Interviewer: The target is a DUF5615 domain-containing protein from Actinomycetes.

Target sequence: MRLLLDEMYPRRLAEQLRAEGHDVVAVVELPDLVGREDAEVARWAREHGRVVVTENVVDYAPLDVDEHAGLLLVNARRWPRTPSGLPRLLTAPCSWLEARAGGDDSSERGTGLVQWLQEPPRR

Starting minibinder sequence: QDYEVEKGHLTDDELIEIFQNVHDYEYMLNILKKKGLSDDVFQASKRDVLKLYNLYKKGIMTPAPQ

Predicted structure:
């Protein structure tokens, strides 16, 4: 699975996810996407086979399946982008990526799935 | 069609509660009914929650975690 971090996420988060061995880019790293509307970002992500990670649930969740390649929605109250919250924003997406790398058959067919970032399971 | 209008009338907590309940169309409607929205805003919001419900039924969308 390949991710696109929406505009609200810092470059450093993408760098840290890449250091963990994942294929992750951030909108803030892509001049062509900075300032684009959500539907355009989602279409770009679809063309490049990337799941969009975003807190902007209202604008992304109602998109049709042909308008994106998957969404990982984030509840901003549970996942704050503060310095104390950023470690969880590294760990939870890694856990999500690792679970999907285990060959979830529905995720293989449905790259357009809409899911929510969750706490990693303990051990 | 006007997600920003709906967003402007619901708090973040109310929106998340809708997303936590995309499996239950009537429950999502009840959240909207409690807001006292104008008829135009209510009809637009109703179309949006119906879309969420349909995405859930198709296996595309999961409810937001509690």
């Amino acid at each position: 699975m390949r991710l696109l971090l929406d505009e609200m996420y810092p470059r450093r988060l993408a760098e840290q996810l890449r250091a963990e061995g994942h294929d992750v880019v951030a909108v803030v790293e892509l001049p062509d996407l900075v300032g684009r509307e959500d539907a355009e970002v989602a279409r770009w992500a679809r063309e490049h086979g990337r799941v969009v990670v975003t807190e902007n649930v209202v604008d992304y969740a109602p998109l049709d399946v042909d308008e994106h390649a998957g969404l990982l929605l984030v509840n901003a109250r549970r996942w704050p982008r503060t310095p104390s919250g950023l470690p969880r924003l590294l760990t939870a997406p890694c856990s999500w990526l690792e679970a999907r790398a285990g060959g979830d058959d529905s995720s293989e067919r449905g790259t357009g799935l809409v899911q929510w970032l969750q706490e990693p399971p303990r051990r | 069609q006007d997600y920003e209008v709906e967003k402007g009338h619901l708090t973040d907590d109310e929106l998340i509660e809708i997303f936590q309940n995309v499996h239950d169309y009537e429950y999502m409607l009840n959240i909207l009914k409690k807001k006292g929205l104008s008829d135009d805003v209510f009809q637009a919001s109703k179309r949006d929650v119906l879309k969420l419900y349909n995405l859930y039924k198709k296996g595309i969308m999961t409810p937001a975690p509690q």

Designer: All the structures and binding effects here come from computation, not measurement.

Interviewer: The first round is T62S. The binder's loop residue Thr62 hydrogen-bonds through its backbone to the target's Val114 and Trp116. Does the replacement leave binding unchanged?

Designer: No, predicted binding goes down, so the starting design remains the incumbent, our best so far. Ser62 keeps only the bond to Trp116. The binder's Ile16 leaves that tryptophan, while its Phe19 gains target Val58. Losing threonine's methyl may alter how the loop settles in this particular design.

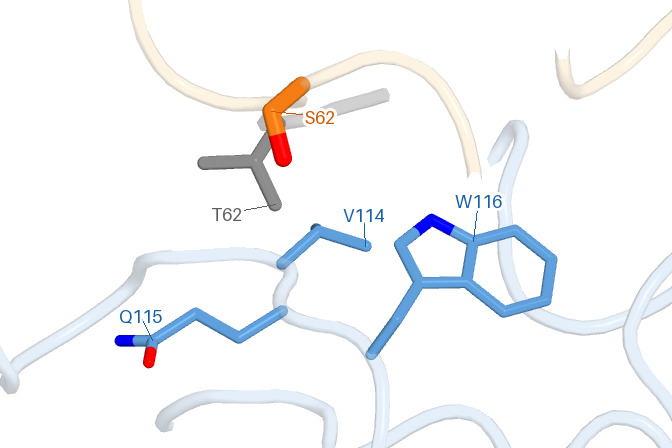
T62S, with the old side chain in gray, the new one in orange, and target Val114, Gln115 and Trp116 in blue. Here and below, any dashes link polar atoms that lie close in one sampled model; the discussion ignores those that don't recur across predictions.

Interviewer: Ile16, in the binder's second helix, rests against target Asn75 and Trp116. Would I16T help or hurt the interaction?

Designer: It is predicted to hurt, and no reliable bound arrangement emerges. Threonine is smaller and more polar, so it probably supplies too little hydrophobic surface here.

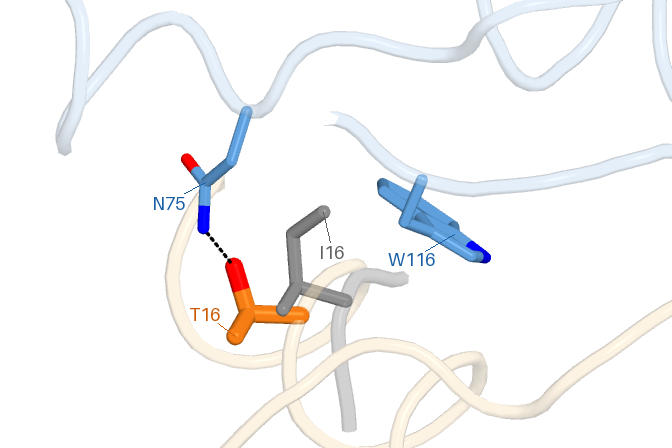
I16T beside target Asn75 and Trp116.

Interviewer: Lys51, in the binder's fourth helix, forms a salt bridge with target Asp64 and a hydrogen bond to the backbone of target Pro62. Might K51Y bind more poorly?

Designer: Yes, poorer binding is expected. The variant cannot be placed on the target with confidence. Tyrosine lacks the positive charge and flexible reach that plausibly suit lysine to this acidic spot.

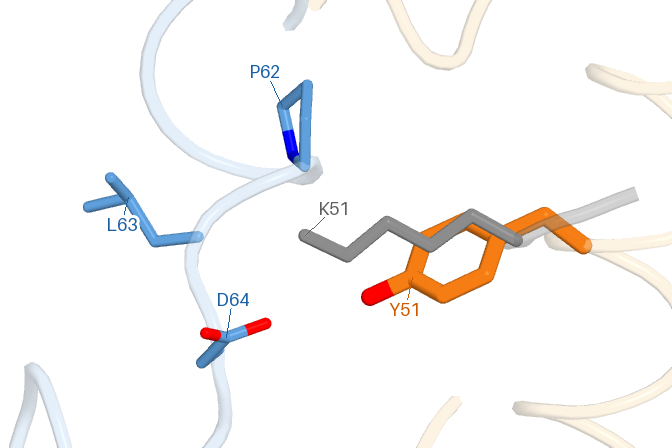
K51Y with target Pro62, Leu63 and Asp64.

Interviewer: Tyr53, in the same helix, has no lasting contact with the target. How should Y53H rank against the incumbent?

Designer: Above it in predicted binding, so His53 is carried forward. Histidine makes no steady contact either, although the binder's Glu6 now meets target Val58. The effect may be indirect, and the contacts don't establish its cause.

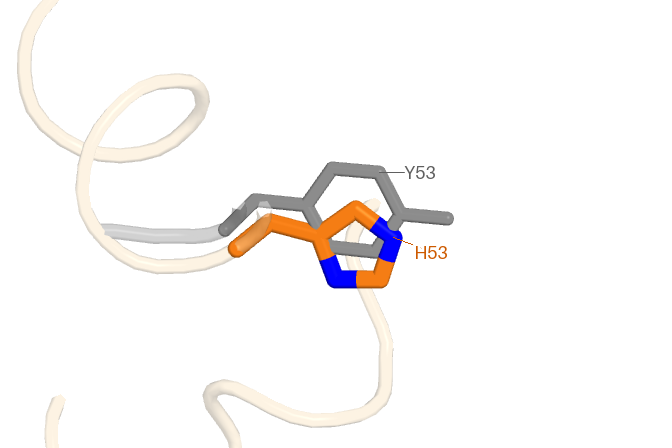
Y53H, with no target residue near enough to draw.

Interviewer: The binder's loop residue Ile60 lies against target Val65 and pairs backbones with target Val114. Is I60A likely to make the binder stickier?

Designer: No, it is predicted to be less sticky. Ala60 keeps the backbone hydrogen bond but loses Val65, and the binder's Glu6 leaves target Val58. A lone methyl is probably too small to stand in for isoleucine.

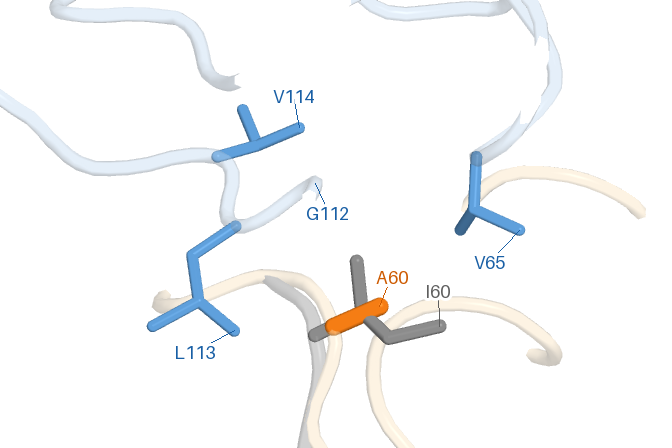
I60A among target Val65, Gly112, Leu113 and Val114.

Interviewer: The binder's Thr62 still has its backbone bonds to target Val114 and Trp116. Does T62K leave binding unchanged?

Designer: No, computed binding falls sharply. Both bonds survive, and the binder's Leu52 gains target Ala61 while its Glu6 loses target Val58. That hardly explains so large a drop, though a long, charged side chain may suit this loop position poorly.

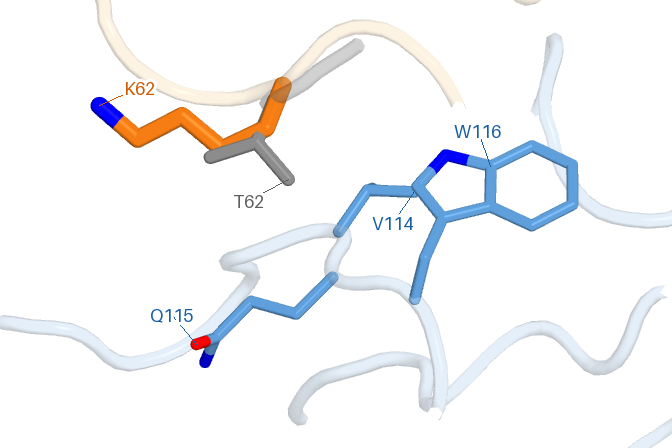
T62K alongside target Val114, Gln115 and Trp116.

Interviewer: Back at the binder's Ile60, which touches target Val65 and bonds to target Val114, would I60L help or hurt?

Designer: Hurt, according to the prediction. As with alanine, the backbone bond stays, while the Val65 contact goes, along with that between binder Glu6 and target Val58. Leucine is the same size as isoleucine but branches farther from the backbone, which suggests that shape matters here.

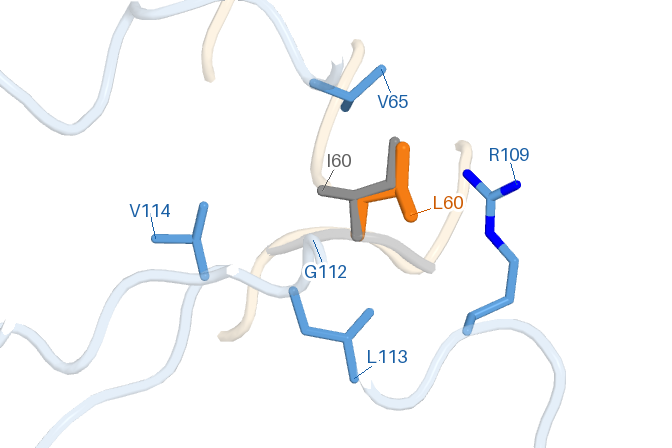
I60L with target Val65, Arg109, Gly112, Leu113 and Val114.

Interviewer: Next door, the binder's Met61 leans on target Val114. Might M61D be expected to bind more poorly?

Designer: Yes, much poorer binding is expected, with no dependable placement on the target. Aspartate likely fails because it puts a short, charged group, costly to strip of water, where methionine covers a hydrophobic side chain.

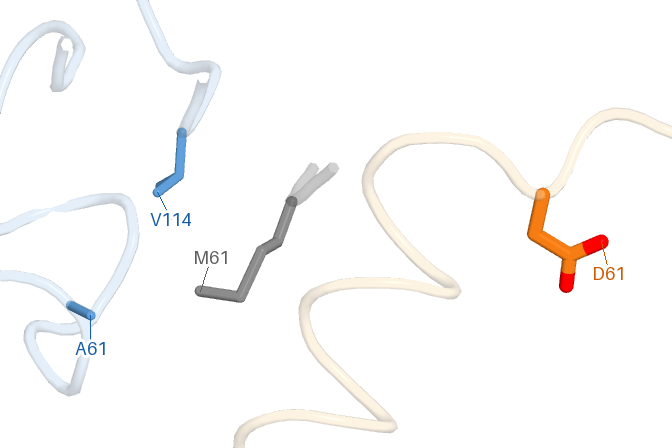
M61D laid onto the earlier design's pose, with target Ala61 and Val114.

Interviewer: This round tries T62S on the binder carrying His53, where Thr62 bonds to target Val114 and Trp116. How should it rank against the incumbent?

Designer: Far above it in predicted binding, and Ser62 is kept. This time both backbone bonds hold. The binder's Gln1 gains a backbone hydrogen bond to target Asp64, its Glu6 moves from target Val58 to Pro62, and its Asp12 reaches Val58. Meanwhile, its Phe19 leaves target Trp116 and its Lys51 loses the bond to target Pro62. Only His53 distinguishes this from the first round, so serine's effect appears to depend on the rest of the binder, perhaps through how the helices settle.

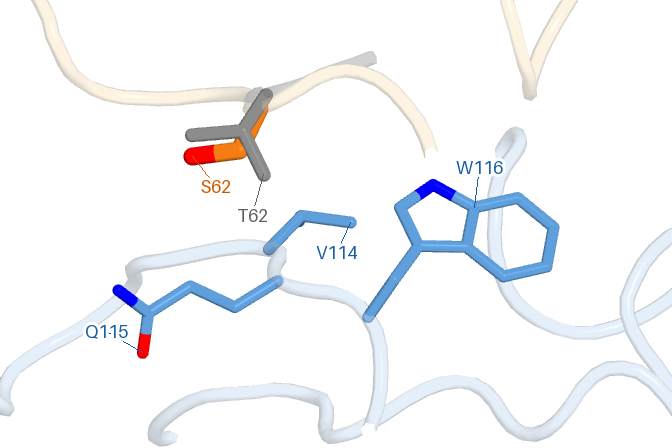
T62S next to target Val114, Gln115 and Trp116.

Interviewer: Asp48, in the binder's fourth helix, has no consistent partner on the target. Is D48F likely to make the binder stickier?

Designer: No, predicted binding is about the same, and Asp48 stays. Phe48 lies against target Val58 and Pro62, and the binder shifts. Its Ile16, Phe19 and Lys51 gain contacts with target Asn75, Trp116 and Pro62, respectively, but its Gln1, Glu6 and Asp12 lose theirs. The gains and losses seem to cancel.

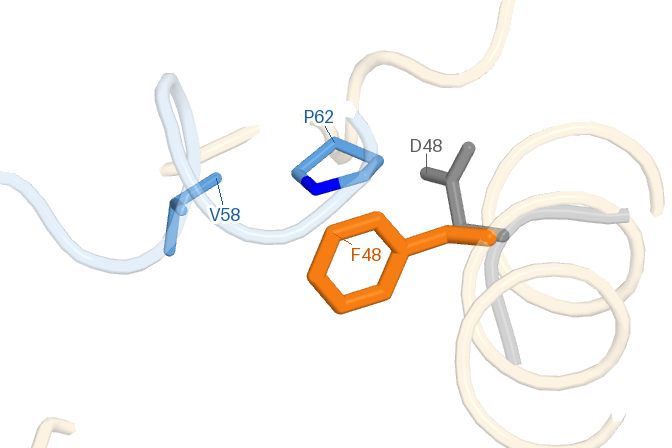
D48F with target Val58 and Pro62, the old binder laid onto the new pose.

Interviewer: In the incumbent, Ile16 now sits against target Val57 and Val58. Does I16T leave binding unchanged in this setting?

Designer: No, modelled binding drops steeply. Thr16 only grazes target Asn75. The binder's Gln1, Glu6 and Asp12 lose their contacts, though its Phe19 gains target Trp116 and its Lys51 gains target Pro62. Both threonine rounds point to a need for a larger hydrophobic side chain here.

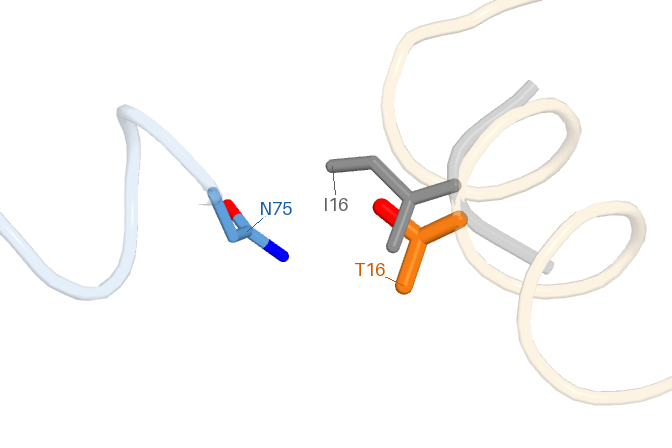
I16T near target Asn75, the old binder superimposed on the new pose.

Interviewer: Gln1, at the binder's tip, makes a backbone hydrogen bond to target Asp64. Would Q1R help or hurt?

Designer: It is expected to hurt. Arg1 finds no steady partner, even though its charge complements aspartate. A chain end may be too mobile to hold such a pair together.

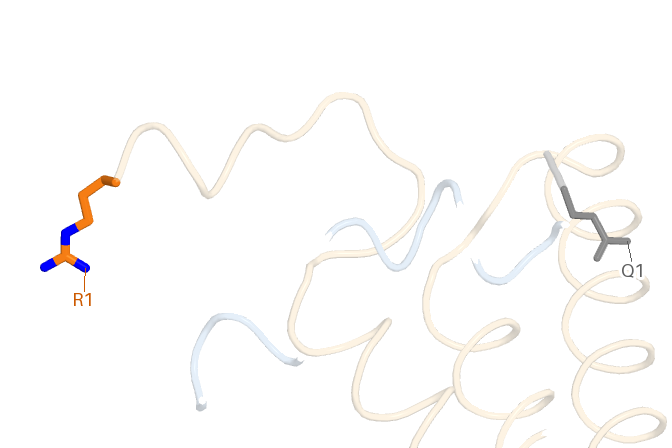
Q1R, the old binder laid onto the new pose, with no target residue close enough to draw.

Interviewer: The binder's loop residue Pro63 just brushes target Trp116. Might P63I bind more poorly?

Designer: Yes, far poorer binding is expected, and the bound arrangement becomes uncertain. So light a contact is unlikely to account for that. Proline restricts the backbone, and may hold the neighbouring residues in a shape that fits the target's strand.

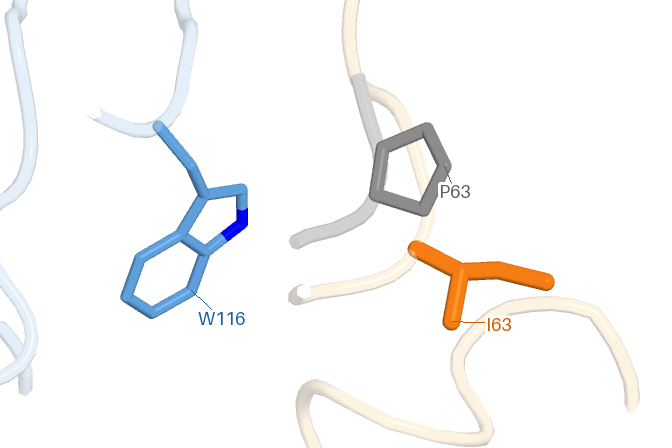
P63I beside target Trp116.

Interviewer: Q1N shortens the binder's Gln1, whose backbone bonds to target Asp64. Where should it rank against the incumbent?

Designer: Far below it in computed binding. Asn1 has no lasting contact, and the binder's Glu6, Asp12 and Ile16 lose target Pro62, Val58 and Val57, respectively. Its Phe19, Lys51 and Ile60 regain target Trp116, Asp64 and Val65. The contacts don't reveal why so small a replacement costs so much.

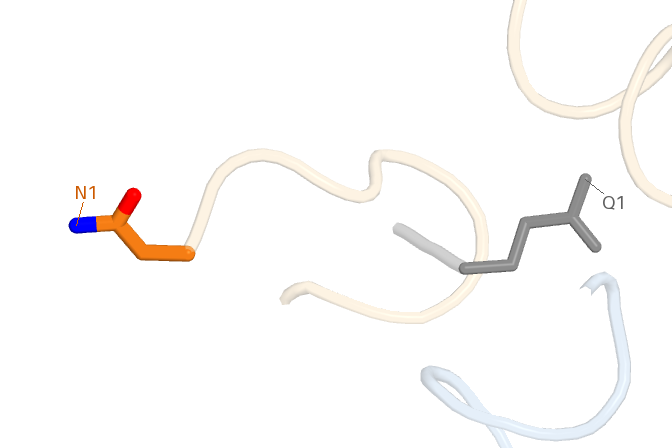
Q1N, the old binder overlaid on the new pose, with no target residue within drawing range.

Interviewer: The incumbent's Ile60 now makes only its backbone bond with target Val114. Is I60Y likely to make the binder stickier?

Designer: No, less sticky is the prediction. Tyr60 keeps that bond and reaches target Val65 and Arg109, and the binder's Ile16, Phe19 and Lys51 also gain contacts. However, its Gln1 loses target Asp64, and its Tyr3 and Glu6 leave target Pro62. Touching Val65 is evidently not enough, and the bulky ring may disturb the fit elsewhere.

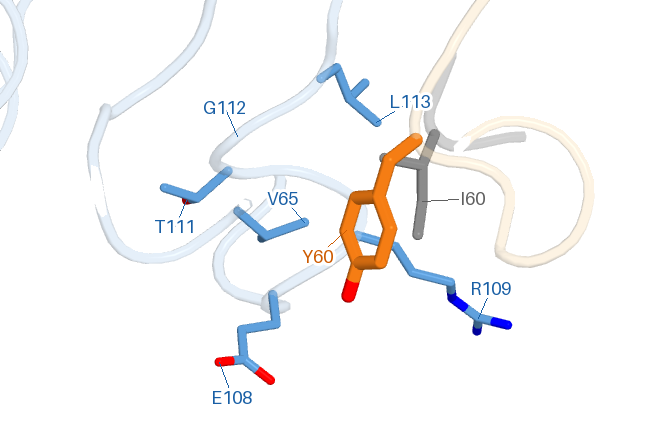
I60Y among target Val65, Glu108, Arg109, Thr111, Gly112 and Leu113.

Interviewer: Asp13, in the incumbent's second helix, has no stable contact with the target. Does D13R leave binding unchanged?

Designer: No, predicted binding goes down a great deal. Arg13 has no steady partner either. The binder's Gln1, Tyr3 and Glu6 lose contacts, while its Ile16 and Phe19 gain some around target Trp116. Asp13 forms a salt bridge with target Arg77 in the starting design, so reversing the charge may bring repulsion.

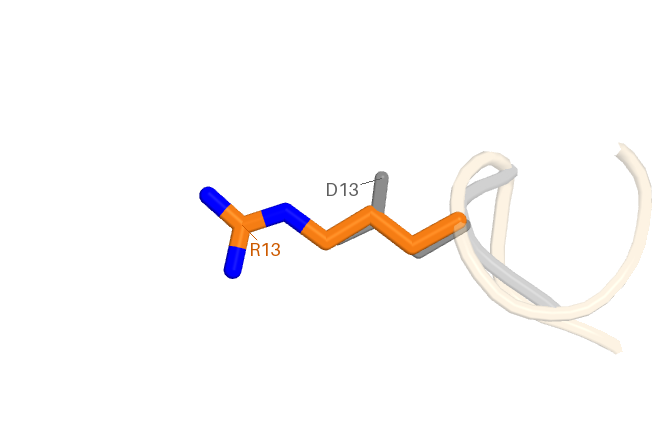
D13R, the old binder laid onto the new pose, with no target residue near enough to show.

Interviewer: Glu6, in the binder's first helix, rests on target Pro62. Would E6M help or hurt?

Designer: It is predicted to help, and Met6 is kept. Methionine itself makes no steady target contact. The binder's Lys51 regains its salt bridge with target Asp64, and the backbone of its Pro65 bonds to target Arg78. Against that, its Gln1 loses Asp64, and its Asp2 comes close to that like charge. The benefit seems indirect, perhaps from removing a negative charge near an acidic stretch of the target.

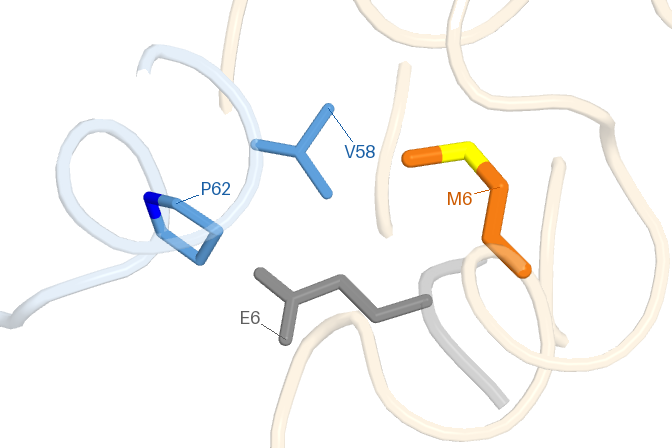
E6M with target Val58 and Pro62.

Interviewer: Which design comes out best overall?

Designer: The one carrying E6M, Y53H and T62S. It is predicted to bind far better than the starting design, with a confidently modelled interface.

Final sequence: QDYEVMKGHLTDDELIEIFQNVHDYEYMLNILKKKGLSDDVFQASKRDVLKLHNLYKKGIMSPAPQ

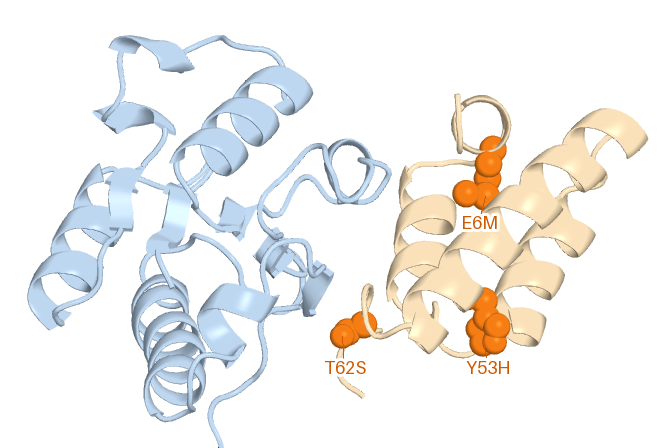
The whole final complex, with the target pale blue, the binder pale orange and the side chains changed by E6M, Y53H and T62S as orange spheres.

Interviewer: What does this target want from a binder?

Designer: The predictions favor hydrophobic cover for the target's Val57, Val58, Ala61 and Pro62, supplied mainly by the binder's Tyr3, Leu15, Ile16 and Phe19. Around that patch they favor complementary charges, with binder Lys7, Asp13 and Lys51 pairing with target Asp59, Arg77 and Asp64, respectively.

They also favor a binder loop that hydrogen-bonds through its backbone to target Val114 and Trp116. That loop does best with isoleucine at 60, hydrophobic methionine at 61, a small serine at 62 once His53 is present, and proline at 63, followed by Ala64 and Pro65 against the tryptophan. Binder positions without steady contacts matter too, with Gln1, Met6 and His53 preferred for less certain reasons.

In the binder, the predictions argue against a small polar residue at 16, an acid at 61, lysine at 62, reversing the charge at 13, removing it at 51, or reshaping Ile60 or Pro63. Extra aromatic bulk at 48 or 60 brings no predicted gain, since contacts added there appear to cost others elsewhere.